# Substitutions in a minibinder against a RelE/ParE family toxin

The target is a type II toxin-antitoxin system RelE/ParE family toxin from Rhodobacterales.

Target sequence: MKVLLTATAEECLRAIWNHDRHYSETLADGFQRDIDRFMRDMIGDNPEIGHVWHAPRGIRRLIFRKRHNIFYVVRDGSAWILFIFDGRMDINQQIAEAGLDVETLIGRPDV

Starting binder sequence: MSLRGINFRRLSREEVDRLLDRLLAEAFAASDEAEGVEDTPARRARAARRSPRTRRRLREAAPAMFYLLQRLNQ

Folding the sequences together gives this model.
Amino acid sequence: MKVLLTATAEECLRAIWNHDRHYSETLADGFQRDIDRFMRDMIGDNPEIGHVWHAPRGIRRLIFRKRHNIFYVVRDGSAWILFIFDGRMDINQQIAEAGLDVETLIGRPDV
Amino acid sequence: MSLRGINFRRLSREEVDRLLDRLLAEAFAASDEAEGVEDTPARRARAARRSPRTRRRLREAAPAMFYLLQRLNQ
Repeated sequence: MKVLLTATAEECLRAIWNHDRHYSETLADGFQRDIDRFMRDMIGDNPEIGHVWHAPRGIRRLIFRKRHNIFYVVRDGSAWILFIFDGRMDINQQIAEAGLDVETLIGRPDV
Repeated sequence: MSLRGINFRRLSREEVDRLLDRLLAEAFAASDEAEGVEDTPARRARAARRSPRTRRRLREAAPAMFYLLQRLNQ
């Protein structure tokens, strides 16, 4: 089955690459190749390999290297990678790093 | 769509559903040039051509969708 990236998933991978390249471009490039091959080989060969995370929309989760949570769905005969979430970060930290207001997203009613 | 000004904590379950679907639709609509998962110069060039505003919205969408999914699964 063909494995495709949504634009959101592409930006997730770009953000990982951009962060990693400050330490080593070789390692940053290697990670991109490794996770791309992992998604193609694992999900492409067996689209049901990921655990069903959200049944109503058919969203599955597959974890790469015990850290990167890959969320995907099968749609129109292809496996679409929706986004990638770093399992070491809680949702509050992830929201803050995306530039969203943590207080607005998870916190107190506006008074 | 802009996620700024949305109080995610106050969303009803129905509003969570609708917002998740809108974010998914935007993710798919922005993927008109979608290719395989291989890290290629063409993929990197496509991502680099995105405006800073579009790139910010896509980055915001991932944690927002994850939060909304957790709400629906709980």

All structures and binding effects described here are computed predictions rather than measurements.

## Helix 3 and the N-terminal loop

After A34S/E60P, the binder shows a large predicted loss in affinity relative to its parent, the starting design. Binder A34 rests against target W80, and E60 against target A98 and L100. Neither replacement keeps a steady contact, and the binder adopts a different pose. Proline lacks a backbone NH and may disturb helix 3, although the serine could also contribute.

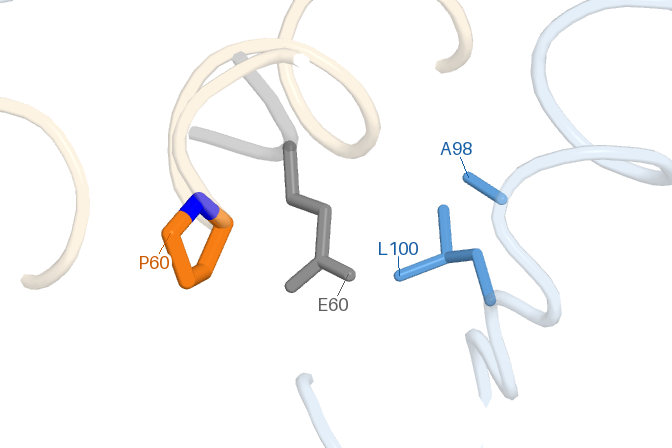
E60P near target A98 and L100, with the old side chain in gray, the new one in orange and target residues in blue. Each close-up shows one of several predicted models, with close polar atoms joined by dashes; the text counts only contacts that most of the models share.

E60I/N73S seems to leave predicted affinity intact. The isoleucine only grazes target L100, and the serine gives up the hydrogen bonds of N73 to target H54 and the W53 backbone. Both sets of contacts appear dispensable, so the previous loss is unlikely to come simply from removing E60. The starting design remains the parent.

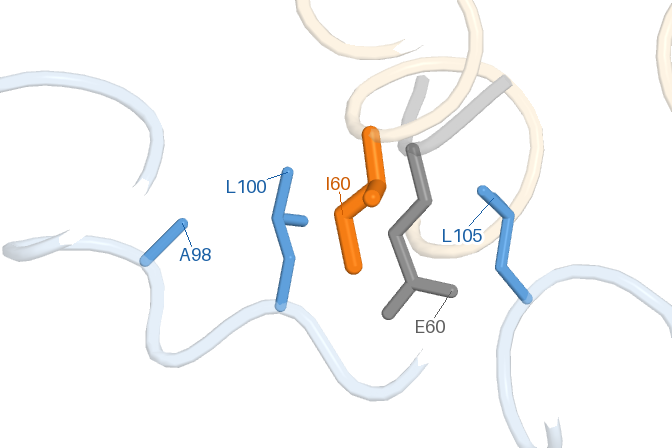
E60I with target A98, L100 and L105.

Under F8Y/A47D, modelled affinity holds steady. Binder F8 lies against target L105, whereas the tyrosine only brushes L100. The aspartate replaces a marginal contact with target R14 and sits near the like-charged target E10. Neither forms a clearly favorable interaction, and neither is kept.

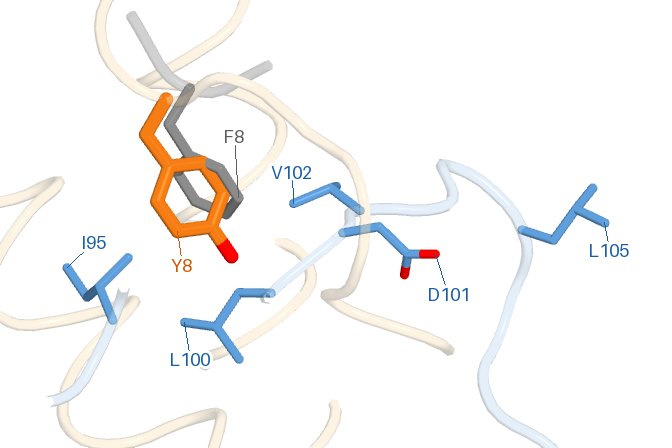
F8Y with target I95, L100, V102 and L105.

What Y67I does to predicted binding is leave it about as it is. The tyrosine contacts target I91 and I106, and the isoleucine contacts I91, I95 and L105. This hydrophobic patch apparently accepts either an aromatic or a branched side chain. The parent is unchanged.

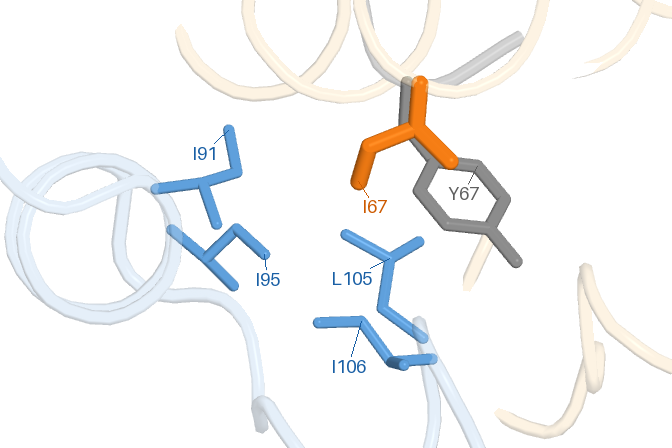
Y67I with target I91, I95, L105 and I106.

For F66L, the prediction is a gain in affinity. Binder F66 sits among target W53, F71, F83, F85 and I91, and the leucine retains all of these except W53. Since no contact is added, the benefit may come from a smaller, more adaptable side chain fitting a site already lined with rings. This mutant becomes the parent.

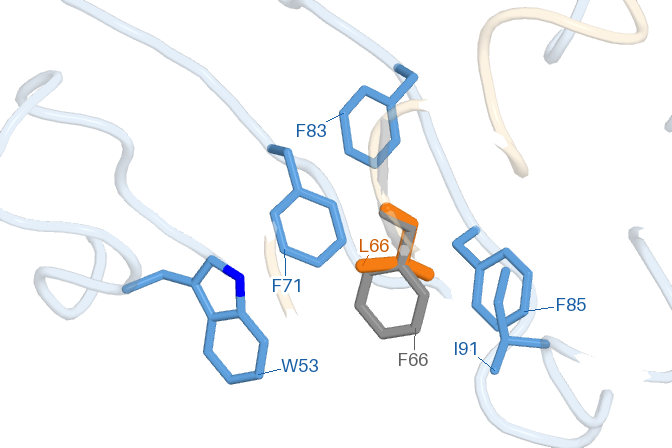
F66L among target W53, F71, F83, F85 and I91.

## Helix 1, helix 2 and the connecting loop

After A27E/G36P, the binder shows a computed gain in affinity over the parent. Binder A27 hardly reaches the target, whereas the glutamate hydrogen bonds to target T6 and T8, whose hydroxyls are good partners for a carboxylate. The proline turns a glancing contact with target L4 into a firm one and may stiffen the loop. Binder S31 loses its hydrogen bond to the target A7 backbone. The share due to each substitution is unresolved, and both are carried forward.

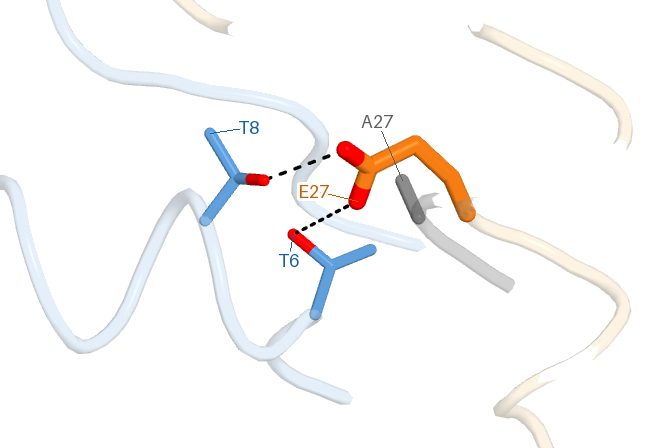
A27E with target T6 and T8.

R44E/L58M seems to diminish predicted affinity. Binder R44 lies against target W17 and forms a salt bridge with D29, and the glutamate does neither. The methionine retains the leucine's contacts with target A7, T8 and E11, though neighboring binder R59 loses its salt bridge to E11. The charge reversal is the likelier cause, but it is not tested alone. The pair is dropped.

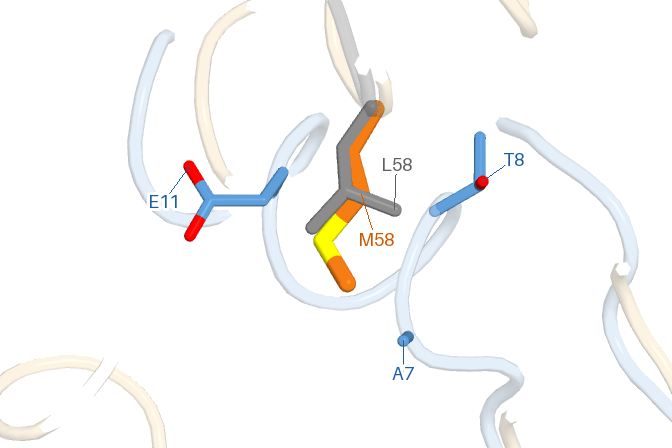
L58M with target A7, T8 and E11.

Under R10K/P36D, predicted affinity stays level. Neither arginine nor lysine at binder position 10 has a steady partner. The aspartate only skims target K2, V3 and L4, giving up the proline's closer contact with L4. Proline therefore seems inessential here, which indirectly points to E27 in the earlier gain. The parent is retained.

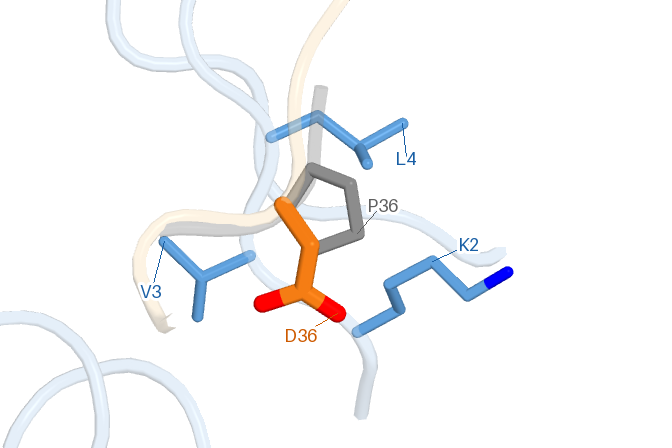
P36D with target K2, V3 and L4.

What E35Q/T40P does to modelled binding is strengthen it. Binder position 35 keeps its backbone hydrogen bond to target L5, while the amide removes a negative charge near target E10. Binder T40 has no steady contact, but the proline meets target Q32 and sits at the start of helix 2, where proline is usually well accommodated. Reduced repulsion, the added contact or both may be responsible. This mutant is the new parent.

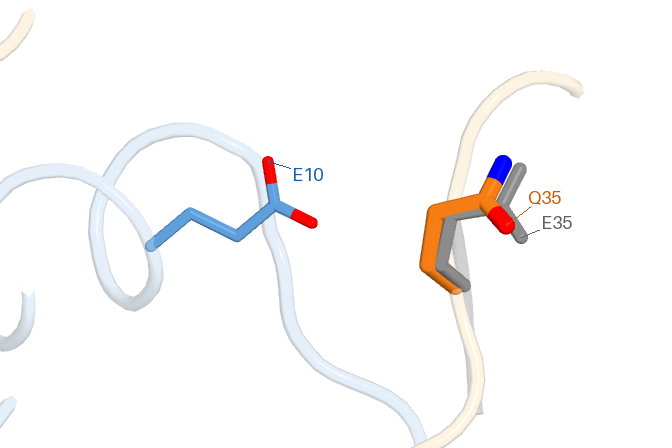
E35Q with target E10.

## The surfaces around target F83 and T8

For L20E/A62L, the prediction is a large drop in affinity. The glutamate preserves the leucine's contact with target R57, adding a salt bridge to it and a hydrogen bond to target H54. Position 62 contacts target F83 as either alanine or leucine, while binder L3 and R4 lose their hold on target L100 and G99. The listed gains do not explain the result. Crowding at position 62 or the cost of partly burying a charge at 20 might, and neither substitution is kept.

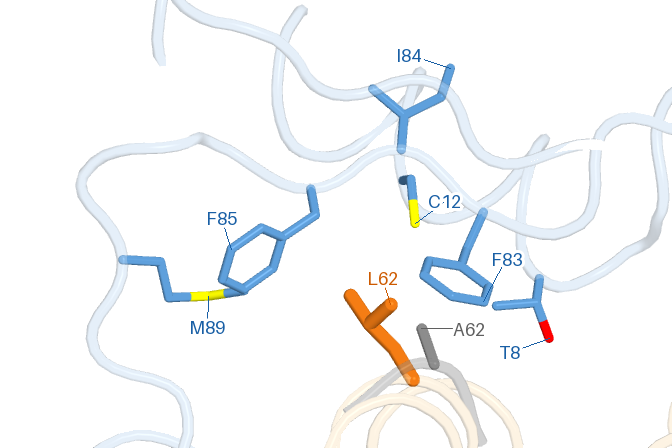
A62L with target C12, F83 and F85.

After Q35Y/L69D, the binder shows a large predicted loss relative to the parent. The tyrosine keeps the backbone bond to target L5 and adds contacts with L5, T6, A7 and E10. Binder L69 nestles among target W53, H54, I59 and F83. The aspartate leaves all but W53, to which it hydrogen bonds, and instead meets F71 and forms a salt bridge with target R61. Desolvating a carboxylate in this largely nonpolar site probably costs more than those bonds return. The tyrosine may also contribute, since the nearby backbone bond from binder V37 to target V3 disappears. The mutant is discarded.

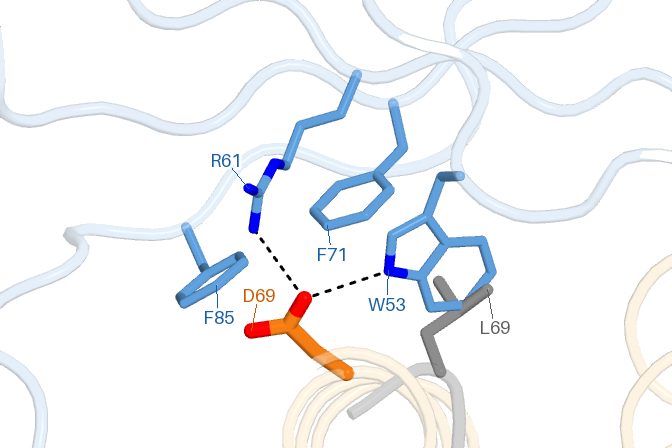
L69D with target W53, R61, F71 and F85, with the old binder superimposed on the new pose.

A62F seems to diminish computed affinity. The alanine touches target F83, and the phenylalanine reaches C12 and F85 as well. A loss despite broader contact suggests that the space suits only a small residue, consistent with the mutant containing A62L. The parent keeps its alanine.

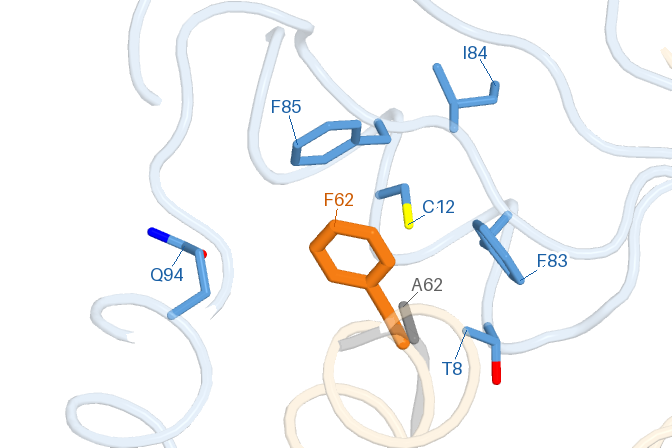
A62F with target C12, F83 and F85.

Under F8R/M65Q, predicted affinity falls sharply. Binder F8 leaves target L100, with the arginine only brushing Q93, and M65 leaves target F83, with the glutamine only brushing T8. The pose shifts, and binder E27 loses its hydrogen bond to target T6. Each substitution puts a polar group in place of a hydrophobic contact, so either could be responsible. Neither is kept.

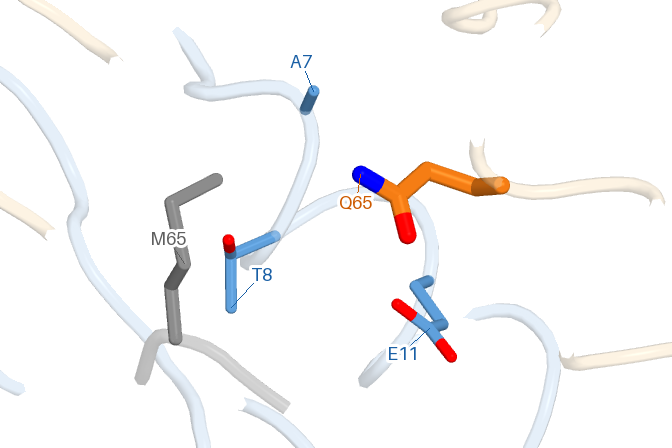
M65Q with target A7, T8 and E11, with the old binder superimposed on the new pose.

What E38K/L58A does to predicted binding is weaken it. Position 38 makes only marginal contact with target D36 and R40, whichever charge it carries. Binder L58 covers target A7, T8 and E11, but the alanine reaches only E11. Lost nonpolar coverage is the more visible explanation, although a lysine near R40 may also be unfavorable. The parent stands.

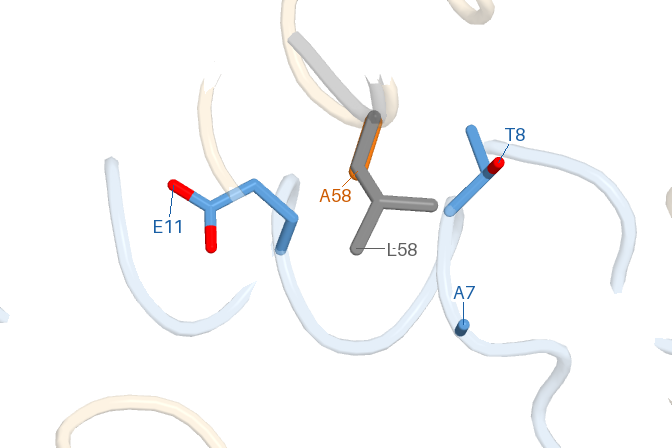
L58A with target A7, T8 and E11.

For E27F/A61H, the model predicts lower affinity. The phenylalanine lies against target T6, T8, L82 and F83 but cannot make the glutamate's hydrogen bonds to the threonines. Position 61 only grazes target T8 as either residue. The result fits a preference for a hydrogen bond acceptor at 27, though the bulkier histidine cannot be excluded. The pair is not retained.

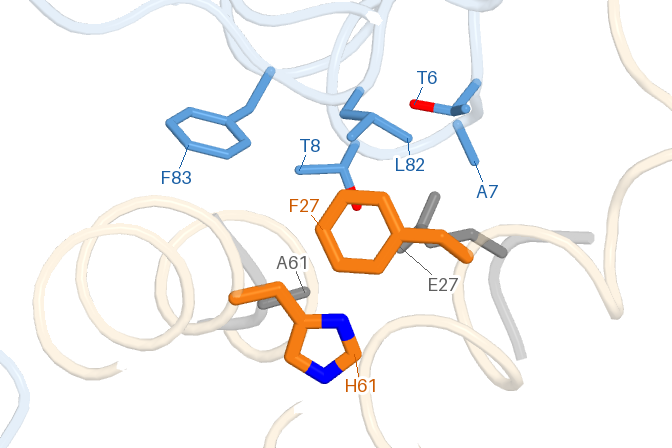
E27F/A61H with target T6, T8, L82 and F83.

## The contacts near target W53, I91 and D36

After S31P/Q70M, the binder shows parity with the parent in predicted affinity. The proline loosens the serine's contact with target W80, while the methionine keeps the glutamine's contact with target W53 and extends to I91. The effects may be small or may cancel, and the parent is unchanged.

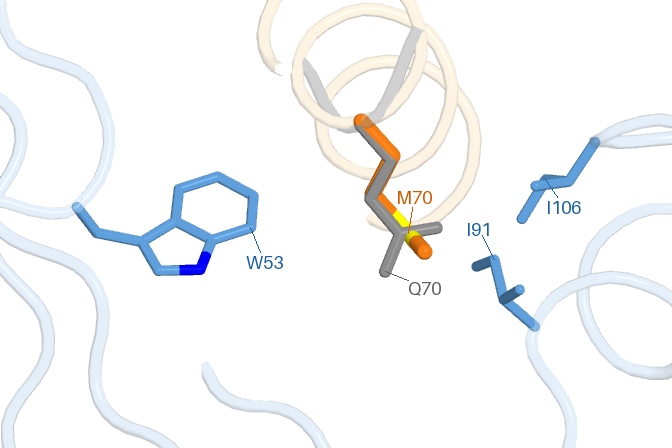
Q70M with target W53, I91 and I106.

L66M/Q70M seems to leave modelled affinity intact. In this parent, binder L66 contacts target W53, F71, F83, F85 and I91, and M66 does the same. M70 again reaches target I91 without evident benefit. The aromatic pocket appears to accept either aliphatic side chain, and the substitutions are not carried forward.

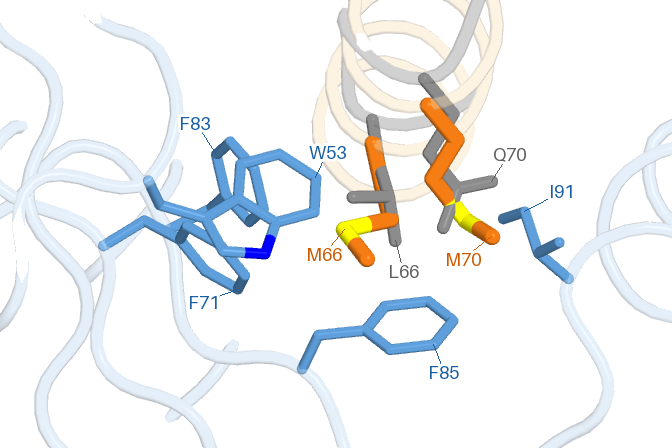
L66M/Q70M with target W53, F71, F83, F85 and I91.

Under E38L/P63A, predicted affinity goes down. The leucine makes closer contact with target R40 than the glutamate does. Binder P63 fits against target Q94 and I95, whereas the alanine only skims F85, I91, I95 and L105, and neighboring binder A62 loses target F83. The proline ring may help seat helix 3. However, both mutants lacking E38 fare worse, so its charge may matter too. Neither substitution is kept.

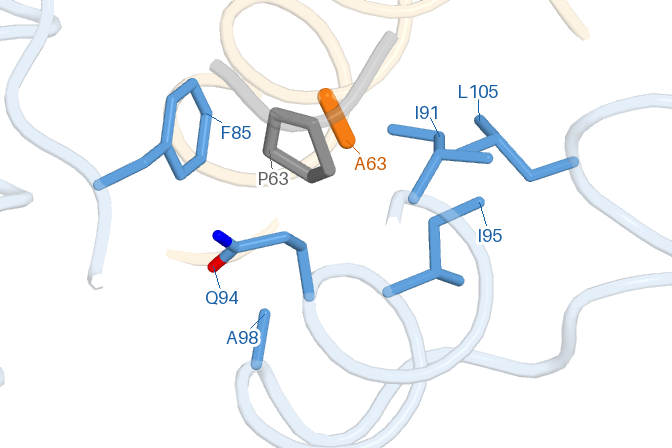
P63A with target F85, I91, Q94 and I95.

What R43I does to computed binding is weaken it. The isoleucine preserves the arginine's contacts with target L5 and E10, but loses the hydrogen bond to Q32 and the salt bridge with D36. As this is the only substitution, the loss points to the value of the guanidinium group. The parent keeps R43.

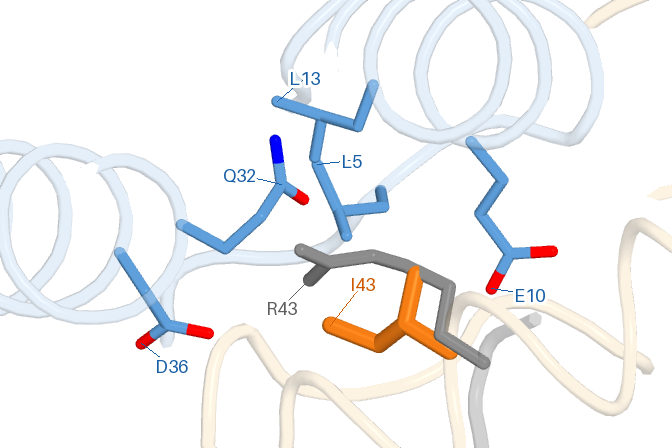
R43I with target L5, E10, Q32 and D36.

## The final design and the target's preferences

The best design carries A27E/E35Q/G36P/T40P/F66L. Its modelled interface is confident, and it is predicted to bind much more strongly than the starting design.

Final binder sequence: MSLRGINFRRLSREEVDRLLDRLLAEEFAASDEAQPVEDPPARRARAARRSPRTRRRLREAAPAMLYLLQRLNQ

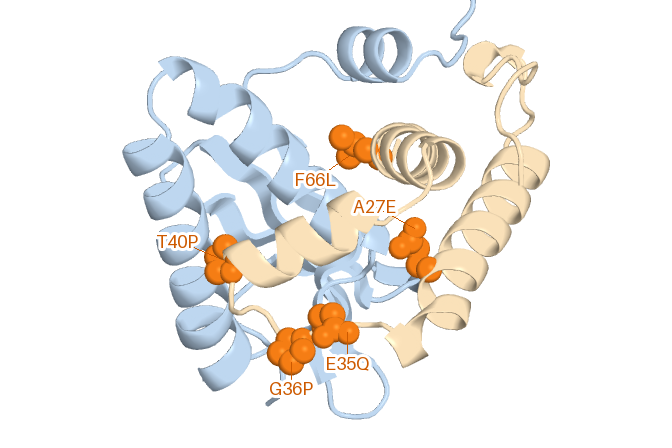
The final complex, with the target in pale blue, the binder in pale orange and side chains that differ from the start as orange spheres.

The predictions favor a closely fitted nonpolar face on binder helix 3, against target W53, F71, F83, F85 and I91. Single substitutions support leucine over phenylalanine at binder position 66 and alanine over phenylalanine at 62, while methionine appears tolerated at 66. Paired substitutions suggest, less directly, keeping L58, P63, M65 and L69. Positions 67, 70 and 73 appear more permissive.

Elsewhere, the models favor matched polar partners. Binder R43 serves target Q32 and D36, and R44 probably helps through target W17 and D29. An acceptor such as glutamate at position 27 suits target T6 and T8. In the connecting loop, where positions 35 and 37 pair through their backbones with target L5 and V3, glutamine at 35 is favored together with proline at 40. Binder D17 and D21 at target R57, and F28 at target W80 and L82, also form part of the interface but are never varied.

The predictions argue against bulk at position 62 and loss of the arginine at 43. More tentatively, they disfavor polar or charged replacements at 65 and 69, an acid at 44 and proline at 60. Extra contacts alone do not ensure a predicted gain on this target, where fit and chemical match appear to matter more.